Shaping an antibody against a transglycosylase-like protein

Our target is a transglycosylase-like protein with an SLT domain, from Pseudorhodoferax soli. The site is mostly helical, with some neighbouring loops, and our binder is an antibody Fv.

Target sequence: MYGIALQESQLTIGRTALPYPWTLNVGGRPERHRDAQAARAALRRYLRAGLTNVDCGPMQVNWRWHQDRLQTVERALDPYINLDVGAQLLADLRRTHGDWRLAIQLYHAGNLNTAERRGRAQRYLASVERRLQRHGHTLAAAIAEQSDGPGARRV

Starting binder: VH: EVQLVESGAEVVKPGASVKMSCKASGYTFTHHAMHWIKQTPGQGLEWIGAIQPYNGKTSYTQKFKVKATLTSDKSSSTAYMQLSSLTSEDSAVYFCARNTEMRNSGLLYWGQGTSVTVSS VL: DIVMTQSPASLTVSLGQRATISCRASKSVDDNGYDLLHWYQQRPGQPPKLLIYLASLKASGVPARFNGSGSGTDFTLNIHPVEEEDAATYYCQHSFDGRYTFGSGTKLEIK

Backbone model:
Amino acid sequence: MYGIALQESQLTIGRTALPYPWTLNVGGRPERHRDAQAARAALRRYLRAGLTNVDCGPMQVNWRWHQDRLQTVERALDPYINLDVGAQLLADLRRTHGDWRLAIQLYHAGNLNTAERRGRAQRYLASVERRLQRHGHTLAAAIAEQSDGPGARRV
Amino acid sequence: EVQLVESGAEVVKPGASVKMSCKASGYTFTHHAMHWIKQTPGQGLEWIGAIQPYNGKTSYTQKFKVKATLTSDKSSSTAYMQLSSLTSEDSAVYFCARNTEMRNSGLLYWGQGTSVTVSS
Amino acid sequence: DIVMTQSPASLTVSLGQRATISCRASKSVDDNGYDLLHWYQQRPGQPPKLLIYLASLKASGVPARFNGSGSGTDFTLNIHPVEEEDAATYYCQHSFDGRYTFGSGTKLEIK
Repeated sequence: MYGIALQESQLTIGRTALPYPWTLNVGGRPERHRDAQAARAALRRYLRAGLTNVDCGPMQVNWRWHQDRLQTVERALDPYINLDVGAQLLADLRRTHGDWRLAIQLYHAGNLNTAERRGRAQRYLASVERRLQRHGHTLAAAIAEQSDGPGARRV
Repeated sequence: EVQLVESGAEVVKPGASVKMSCKASGYTFTHHAMHWIKQTPGQGLEWIGAIQPYNGKTSYTQKFKVKATLTSDKSSSTAYMQLSSLTSEDSAVYFCARNTEMRNSGLLYWGQGTSVTVSS
Repeated sequence: DIVMTQSPASLTVSLGQRATISCRASKSVDDNGYDLLHWYQQRPGQPPKLLIYLASLKASGVPARFNGSGSGTDFTLNIHPVEEEDAATYYCQHSFDGRYTFGSGTKLEIK
């Protein structure tokens, strides 16, 4: 969870634990907004224009795929709700596929059916692992912490 | 574990209505649409429509817009489908199903099916 | 609406051989690089079971012998090697633009 949040939000240099919450990605184009009001206004504008392929907030939860979980612009860009939604989504992907590495890759890529998406997913996983290592964690240790929490599942 | 449990078989007369249920468990009911599918031996699988529990919004295949009415009850995590003005063509097995973790993706979880028989 | 053409309608394959089932959409089911095409197996008296979603992604517990491929309008389910338990009806289905349409099905028999 933590490593994904760090990777997805393009976190502020020098911060170790707090993903930058006012982050959108519009069809691959990253946007970092000054505050919650600005981020929500931008997301509303994109959605009114029919642009639904937008990754939202610290966990970069995609609106097109997950709007039923996000429900509103306010929820999508509430840092606490966004983190909870992203964490639950990743846990559900892990349950469906039985493997944390695959779940993290799918979280980012959506599927692995082209060489380009597989490459992006592999680079994303490697980046998550590097960020975890910089903060004194390994993927294995992070998986163990997640697996010991409420609702965690082991294969 | 995600489970979808449908109501039992129905034998009904032409012209009547029937309402069937699909009780969901093992996930947050409001986080996923619930889909309904008709199966007849000669026509295979037909998508009827879907409901979004968090806001009650529905969509239907044109063929079923008058025939079917989808509702849900968030407090009981239950989706419902009512079929009206029944004819013998409505005799089928009806499934509820939920998508994968992504909206508008494959249907990963299925109920056991509700058999509806319309006979005079 | 998108018309789904599934072929063949029935297929008999020797144990251990390859079964190939085709599905063609009348227009592309690509949504921003994601092929919204899915495959199901249905044994008699059971609900459909998702095998493959988004063209090539295996659902949990699906054996390695099942492989989905294709993009845009043309998709294939391959089963190799075919085993006795694979006798079933197989359906393709698109979910493009919030609409769900199934193919007509392919009955696979093992000889």

H: and L: mark the heavy and light chains, numbered sequentially rather than by an antibody scheme; unprefixed residues belong to the target. Every structure and binding effect here is a model prediction, not an experimental finding. Each variant builds on the best design so far, the baseline.

We begin with H:His31Thr, L:Asp31Val, L:Tyr34Trp and L:Leu57Val. H:His31 rests on Arg69, L:Asp31 forms a salt bridge with Arg64, L:Tyr34 lies among Arg64, Trp65, Arg117 and the loop from Ala109 to Asn111, and L:Leu57 meets Leu106 and Asn111. Were the binder to take these on, the predicted result would be a large loss of binding. No reliable pose emerges. Losing the salt bridge may contribute, but the swaps cannot be separated.

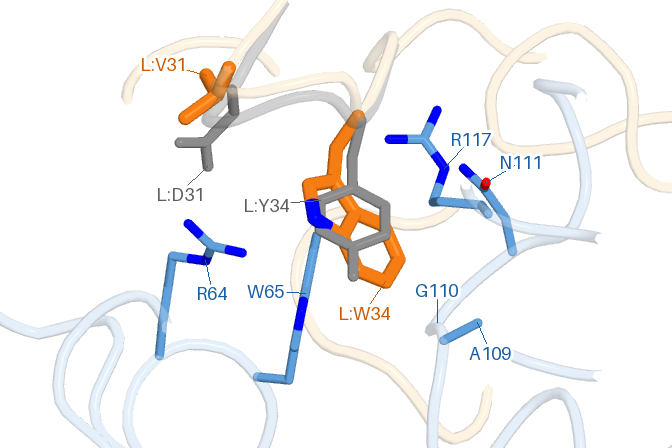
L:Tyr34Trp and L:Asp31Val laid onto the earlier pose near Arg64 and Trp65, with old side chains gray, new ones orange and target residues blue. Dashes in these pictures mark polar contacts in a single prediction; the text counts only contacts that most of the models share.

Next come H:Thr100Ile, H:Gly106Pro, L:Asp30Asn and L:Tyr34Asn. Of the old residues, only the tyrosine holds steady contacts. Together, these swaps are predicted to impair binding severely. The complex has no dependable geometry; proline may constrain the heavy-chain loop, though that is a guess.

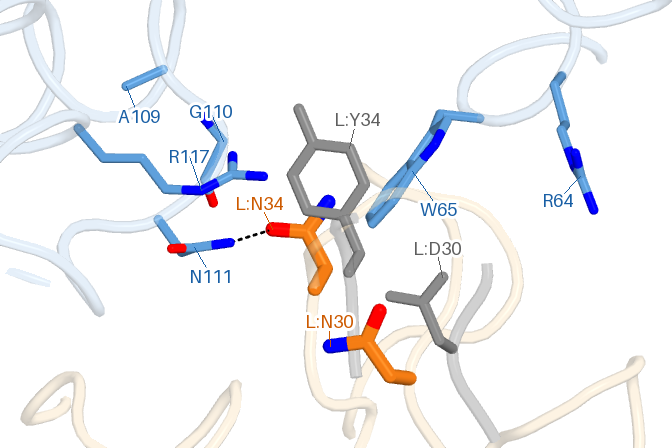
L:Tyr34Asn and L:Asp30Asn, with Arg64, Trp65 and Asn111.

Now take H:Leu108Ile, H:Tyr109Trp, L:Gly33Leu and L:Tyr34His. Both heavy-chain residues graze Thr96, while the glycine backbone hydrogen-bonds to Arg117 beside the well-connected tyrosine. There is reason to expect weaker binding. The new leucine reaches Trp65, but histidine keeps only Trp65 and Gly110, and H:Glu101 loses its salt bridge to Arg69. The thinner interface may be responsible.

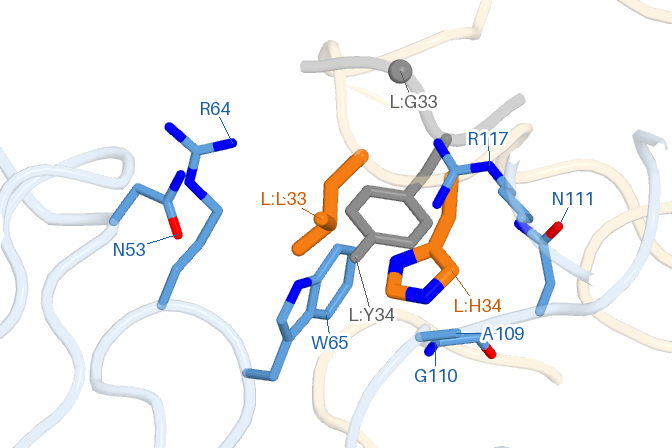
L:Tyr34His and L:Gly33Leu, with Trp65, Gly110 and Arg117.

Consider H:Tyr54Trp, L:Asp31Pro, L:Asn32His and L:Leu54Lys. H:Tyr54 lies against Asp68 and Gln71, L:Asp31 and L:Asn32 meet Arg64, and L:Leu54 contacts Asn111 and Asn113. The prediction marks this variant as strongly affinity-lowering. It cannot be placed with confidence, so contacts offer no explanation, although the acid facing Arg64 is again gone.

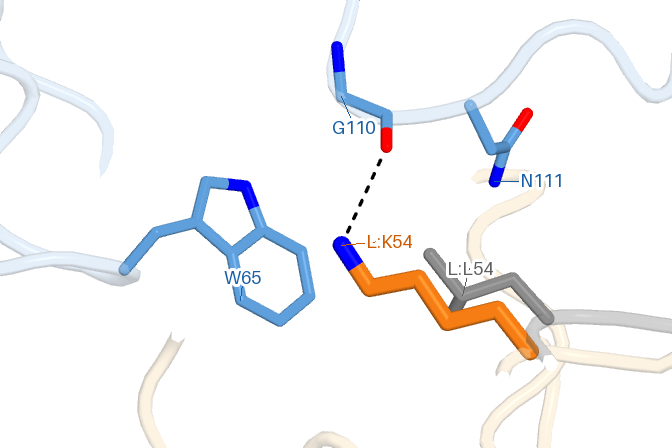
L:Leu54Lys, with Trp65, Gly110 and Asn111.

Another variant combines H:Thr30Tyr, H:Tyr54Leu, L:Asp31Glu and L:Ser60Gln. The threonine skims Asp68 and Gln71, where H:Tyr54 packs; the aspartate pairs with Arg64, and the serine bonds to Thr96's backbone. When these enter the baseline, predicted binding is greatly weakened. Glutamine gains contacts from Arg95 to His97, but leucine loses Asp68, glutamate hardly reaches Arg64, and the Arg69 salt bridge disappears. Keeping the charge at L:31 may not suffice if the reach changes.

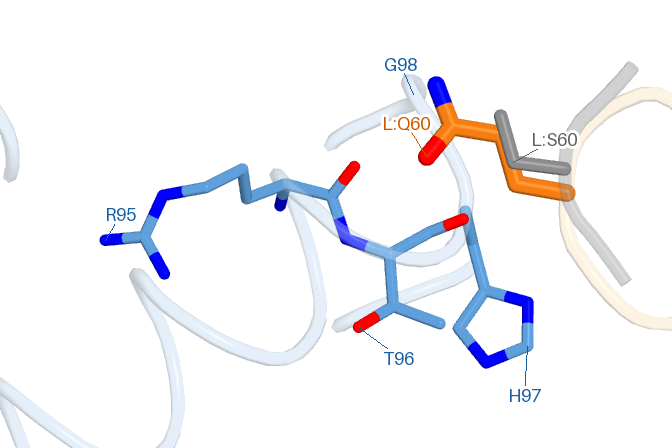
L:Ser60Gln, with Arg95, Thr96 and His97.

L:Leu57Ile alters the leucine resting on Leu106 and Asn111. Were the binder to adopt it, we would expect essentially no change in binding. Isoleucine only brushes those residues, suggesting that close packing here matters little. The baseline stays.

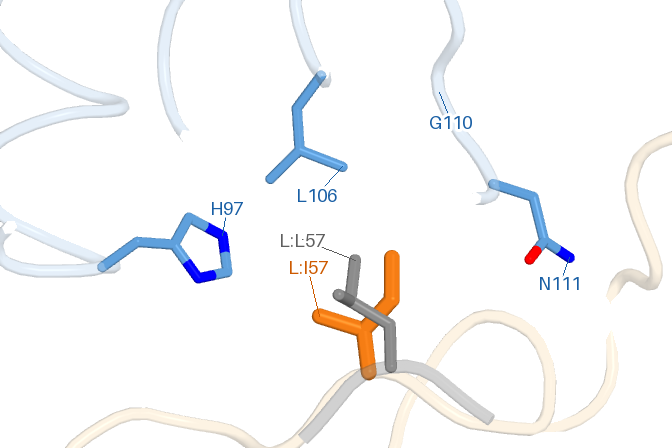
L:Leu57Ile, with His97, Leu106 and Asn111.

We turn to H:Gln52Arg, H:Tyr54Asp, H:Glu101Gln and L:Asp31Gln. The first two positions face Asp68. H:Glu101 bonds to His66, pairs with Arg69 and lies against Asp92 and Leu93, while L:Asp31 pairs with Arg64. In this binder, the set sharply impairs modelled binding. No convincing pose remains. Removing both salt bridges and putting an acid near Asp68 could each contribute.

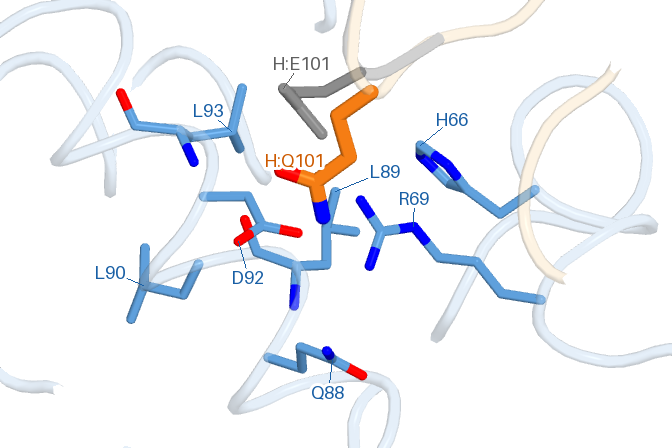
H:Glu101Gln laid onto the earlier pose, with Arg69, Asp92 and Leu93.

H:Arg103Asn replaces an arginine that packs against Trp65 and Gln67, pairs with Asp68, and bonds to Trp65 backbone to backbone. There is reason to expect binding that is neither stronger nor weaker. Asparagine gives up the salt bridge but keeps the backbone bond and Trp65 packing, which may matter more than charge. We keep arginine.

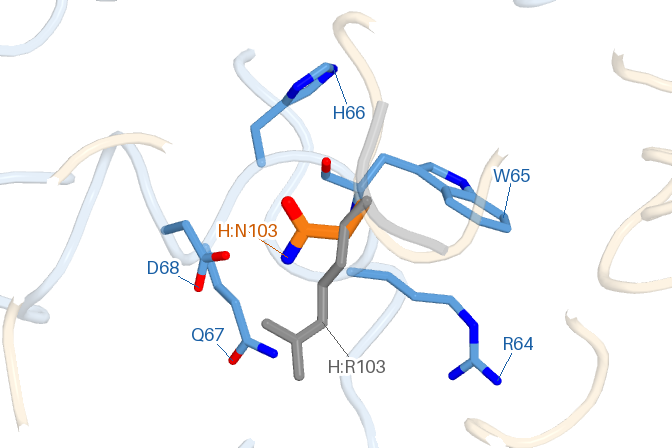
H:Arg103Asn, with Trp65, Gln67 and Asp68.

L:Ser60Ile removes the hydroxyl from a serine bonded to Thr96's backbone. This variant is predicted to be affinity-preserving. Isoleucine settles against Thr96 and His97, apparently trading a hydrogen bond for comparable packing. It is not carried forward.

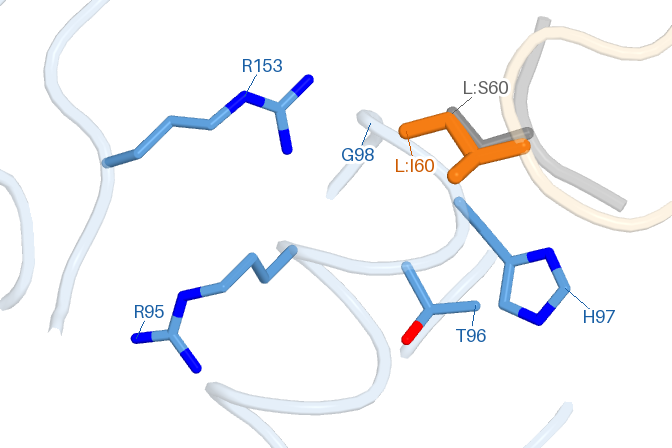
L:Ser60Ile, with Thr96 and His97.

Now we try H:Ala33Leu, H:Tyr54Leu, L:Gly33Arg and L:Asp35Asn. The alanine grazes Asp68, the tyrosine covers Asp68 and Gln71, the glycine bonds to Arg117, and the aspartate skims Asn113. With these in the baseline, computed binding is much weakened. The pose is unresolved. A positive charge near Arg117 could be unwelcome, as could losing the tyrosine ring.

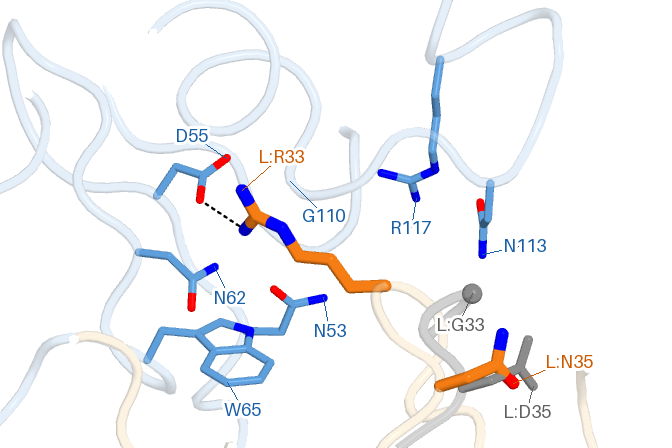
L:Gly33Arg and L:Asp35Asn, with Asn113 and Arg117.

L:Gly33Asp places an acid where the glycine backbone bonds to Arg117. Were the binder to take it on, predicted binding would stay about level. Aspartate forms no lasting contact, so a nearby opposite charge does not guarantee a salt bridge. Glycine stays.

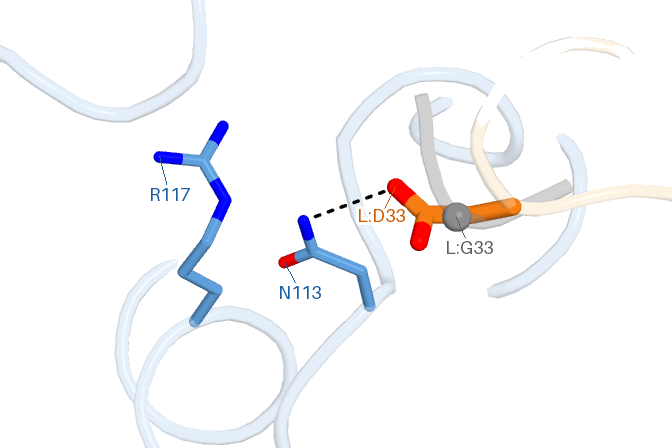
L:Gly33Asp, with Asn113 and Arg117.

L:Leu54Ser shrinks a residue that packs against Asn111 and bonds through its backbone to Asn113. Introduced into this binder, it is predicted to improve binding, and it becomes the baseline. Serine itself scarcely meets Asn113, but the interface shifts: L:Asp31 reaches Trp65, L:Asn32 bonds to Asn53, and H:Glu101 gains Leu89 while losing both its Arg69 salt bridge and its close like-charge encounter with Asp92. Less bulk may let the antibody seat better.

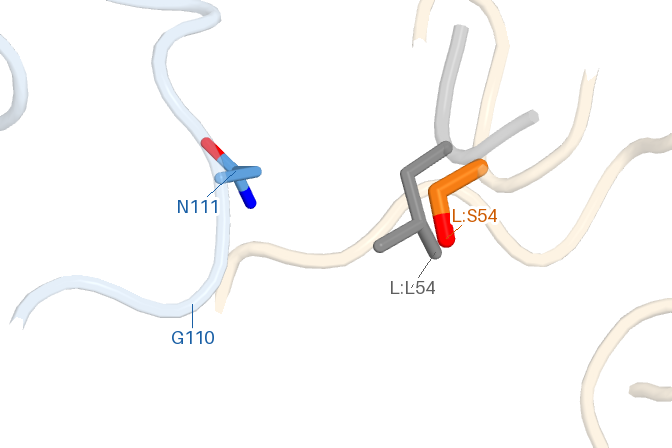
L:Leu54Ser, with Gly110 and Asn111.

H:Glu101Tyr changes a glutamate that now bonds to His66 and Thr96 and lies against Leu89, Asp92 and Leu93. There is reason to expect stronger binding, and we carry the swap forward. Tyrosine packs on those three residues and Thr96, its backbone bonds to Arg69, and H:Arg98 gains a salt bridge with Asp92. A large neutral ring plausibly suits two leucines and an acid better than another acid does.

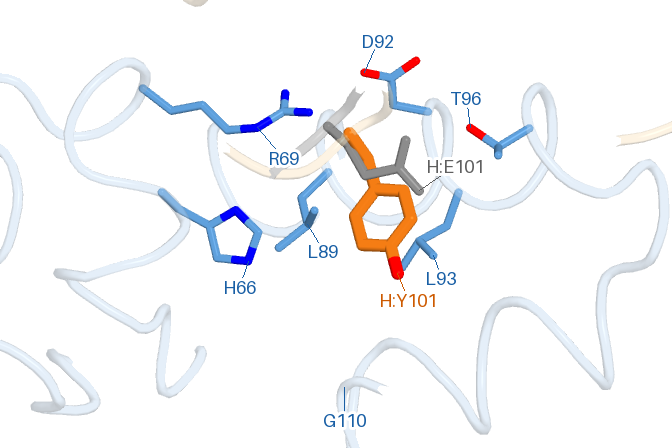
H:Glu101Tyr, with Arg69, Leu89, Asp92, Leu93 and Thr96.

L:Asn32Tyr enlarges a residue in only glancing contact with Asn53, Arg64, Trp65 and Arg117. The variant is classed as affinity-preserving in the prediction. The ring packs against Asn53 and Arg64, but that seems insufficient by itself, and the baseline holds.

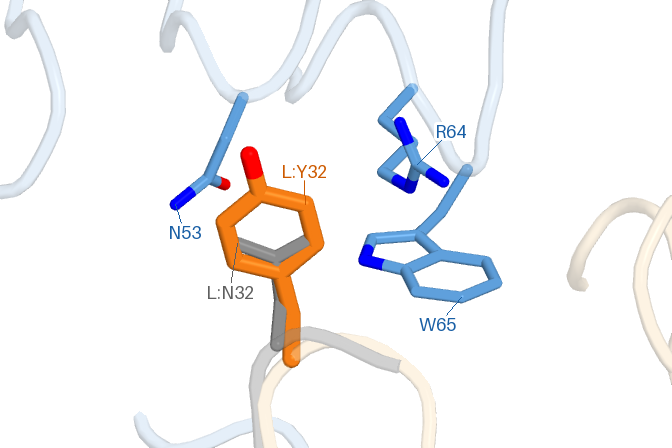
L:Asn32Tyr, with Asn53, Arg64 and Trp65.

L:Asp35Asn neutralizes a residue with no steady partner on the target. When it enters the baseline, modelled binding is left essentially unchanged. Asparagine just brushes Asn113, and H:His32 gains a bond to Asp92. The charge appears unimportant, and we leave the aspartate.

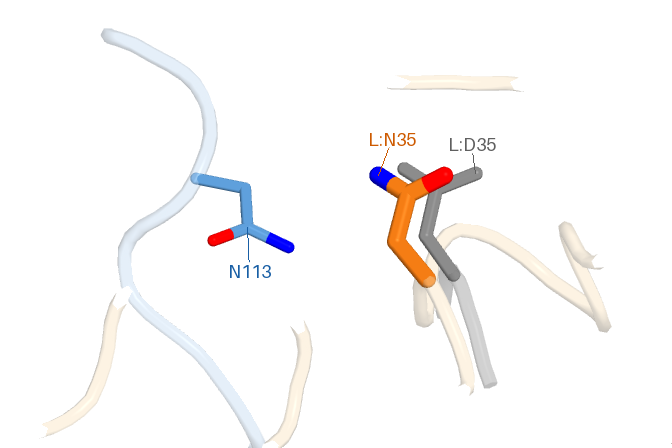
L:Asp35Asn, with Asn113.

Take H:Thr100Ile, L:Asn32Tyr, L:Tyr34Asn and L:Ala59Leu. The threonine rests on Thr96, which the alanine grazes; the asparagine lies loosely by Asn53 and Arg64, and the tyrosine packs against Trp65, Gly110 and Asn111. Were the binder to take on all four, the predicted result would be improved binding, so this becomes the baseline. H:Ile100 lets go of Thr96 while L:Leu59 packs against it. L:Tyr32 covers Asn53 and Arg64 and bonds through its backbone to Arg117, and L:Asn34 hydrogen-bonds to Asn111. No single swap earns the credit. H:Thr100Ile and L:Tyr34Asn both appeared in a much poorer variant, so their value probably depends on their surroundings.

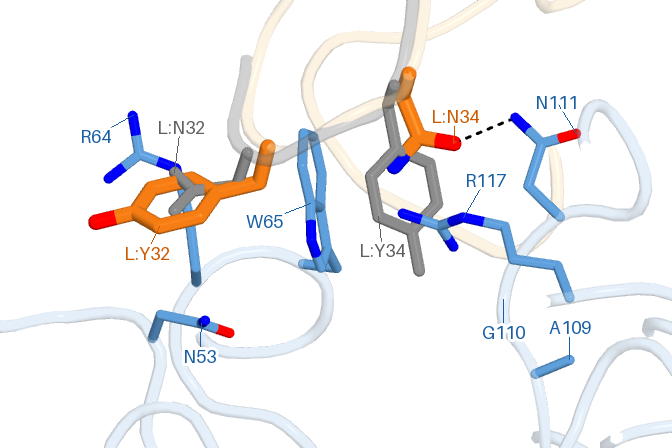
L:Tyr34Asn and L:Asn32Tyr, with Asn53, Arg64, Asn111 and Arg117.

That is our best design, predicted to bind far better than the start, with a confidently modelled interface. It carries H:Thr100Ile, H:Glu101Tyr, L:Asn32Tyr, L:Tyr34Asn, L:Leu54Ser and L:Ala59Leu.

Final binder: VH: EVQLVESGAEVVKPGASVKMSCKASGYTFTHHAMHWIKQTPGQGLEWIGAIQPYNGKTSYTQKFKVKATLTSDKSSSTAYMQLSSLTSEDSAVYFCARNIYMRNSGLLYWGQGTSVTVSS VL: DIVMTQSPASLTVSLGQRATISCRASKSVDDYGNDLLHWYQQRPGQPPKLLIYSASLKLSGVPARFNGSGSGTDFTLNIHPVEEEDAATYYCQHSFDGRYTFGSGTKLEIK

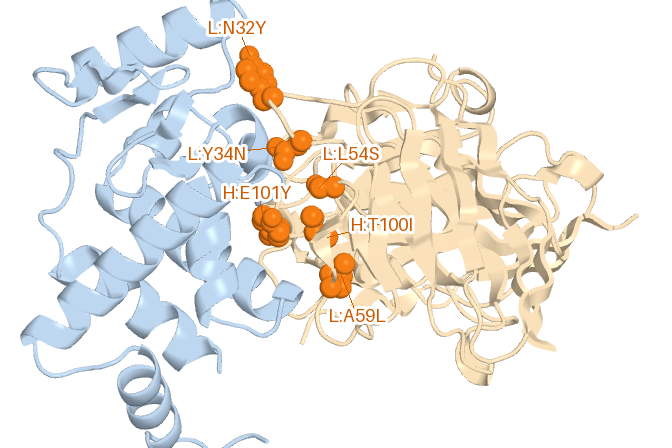
The whole final complex, with the target pale blue, the binder pale orange and side chains that differ from the start as orange spheres.

So what does this target want? The predictions favor tyrosine at H:101 over the Leu89, Asp92 and Leu93 patch, with H:Arg98 answering the acid, and a small serine at L:54. These are the gains isolated by single swaps. Trp65 is surrounded by H:Met102, H:Arg103, L:Asp31 and L:Leu36, with the backbone bond at H:103 seemingly more important than its charge. Around Thr96 and His97, the favored design uses L:Tyr53 and L:Leu59 for packing, while L:60 tolerates serine or isoleucine. A ring at L:32 and a small polar residue at L:34 are supported only as part of a combination.

The predictions also favor keeping L:Asp31 opposite Arg64 and H:Tyr54 against Gln71. Every variant that replaced either fared far worse, although neither was changed alone. Avoid disturbing those contacts or leaving an acid against Asp92, and do not assume that an extra contact means stronger predicted binding.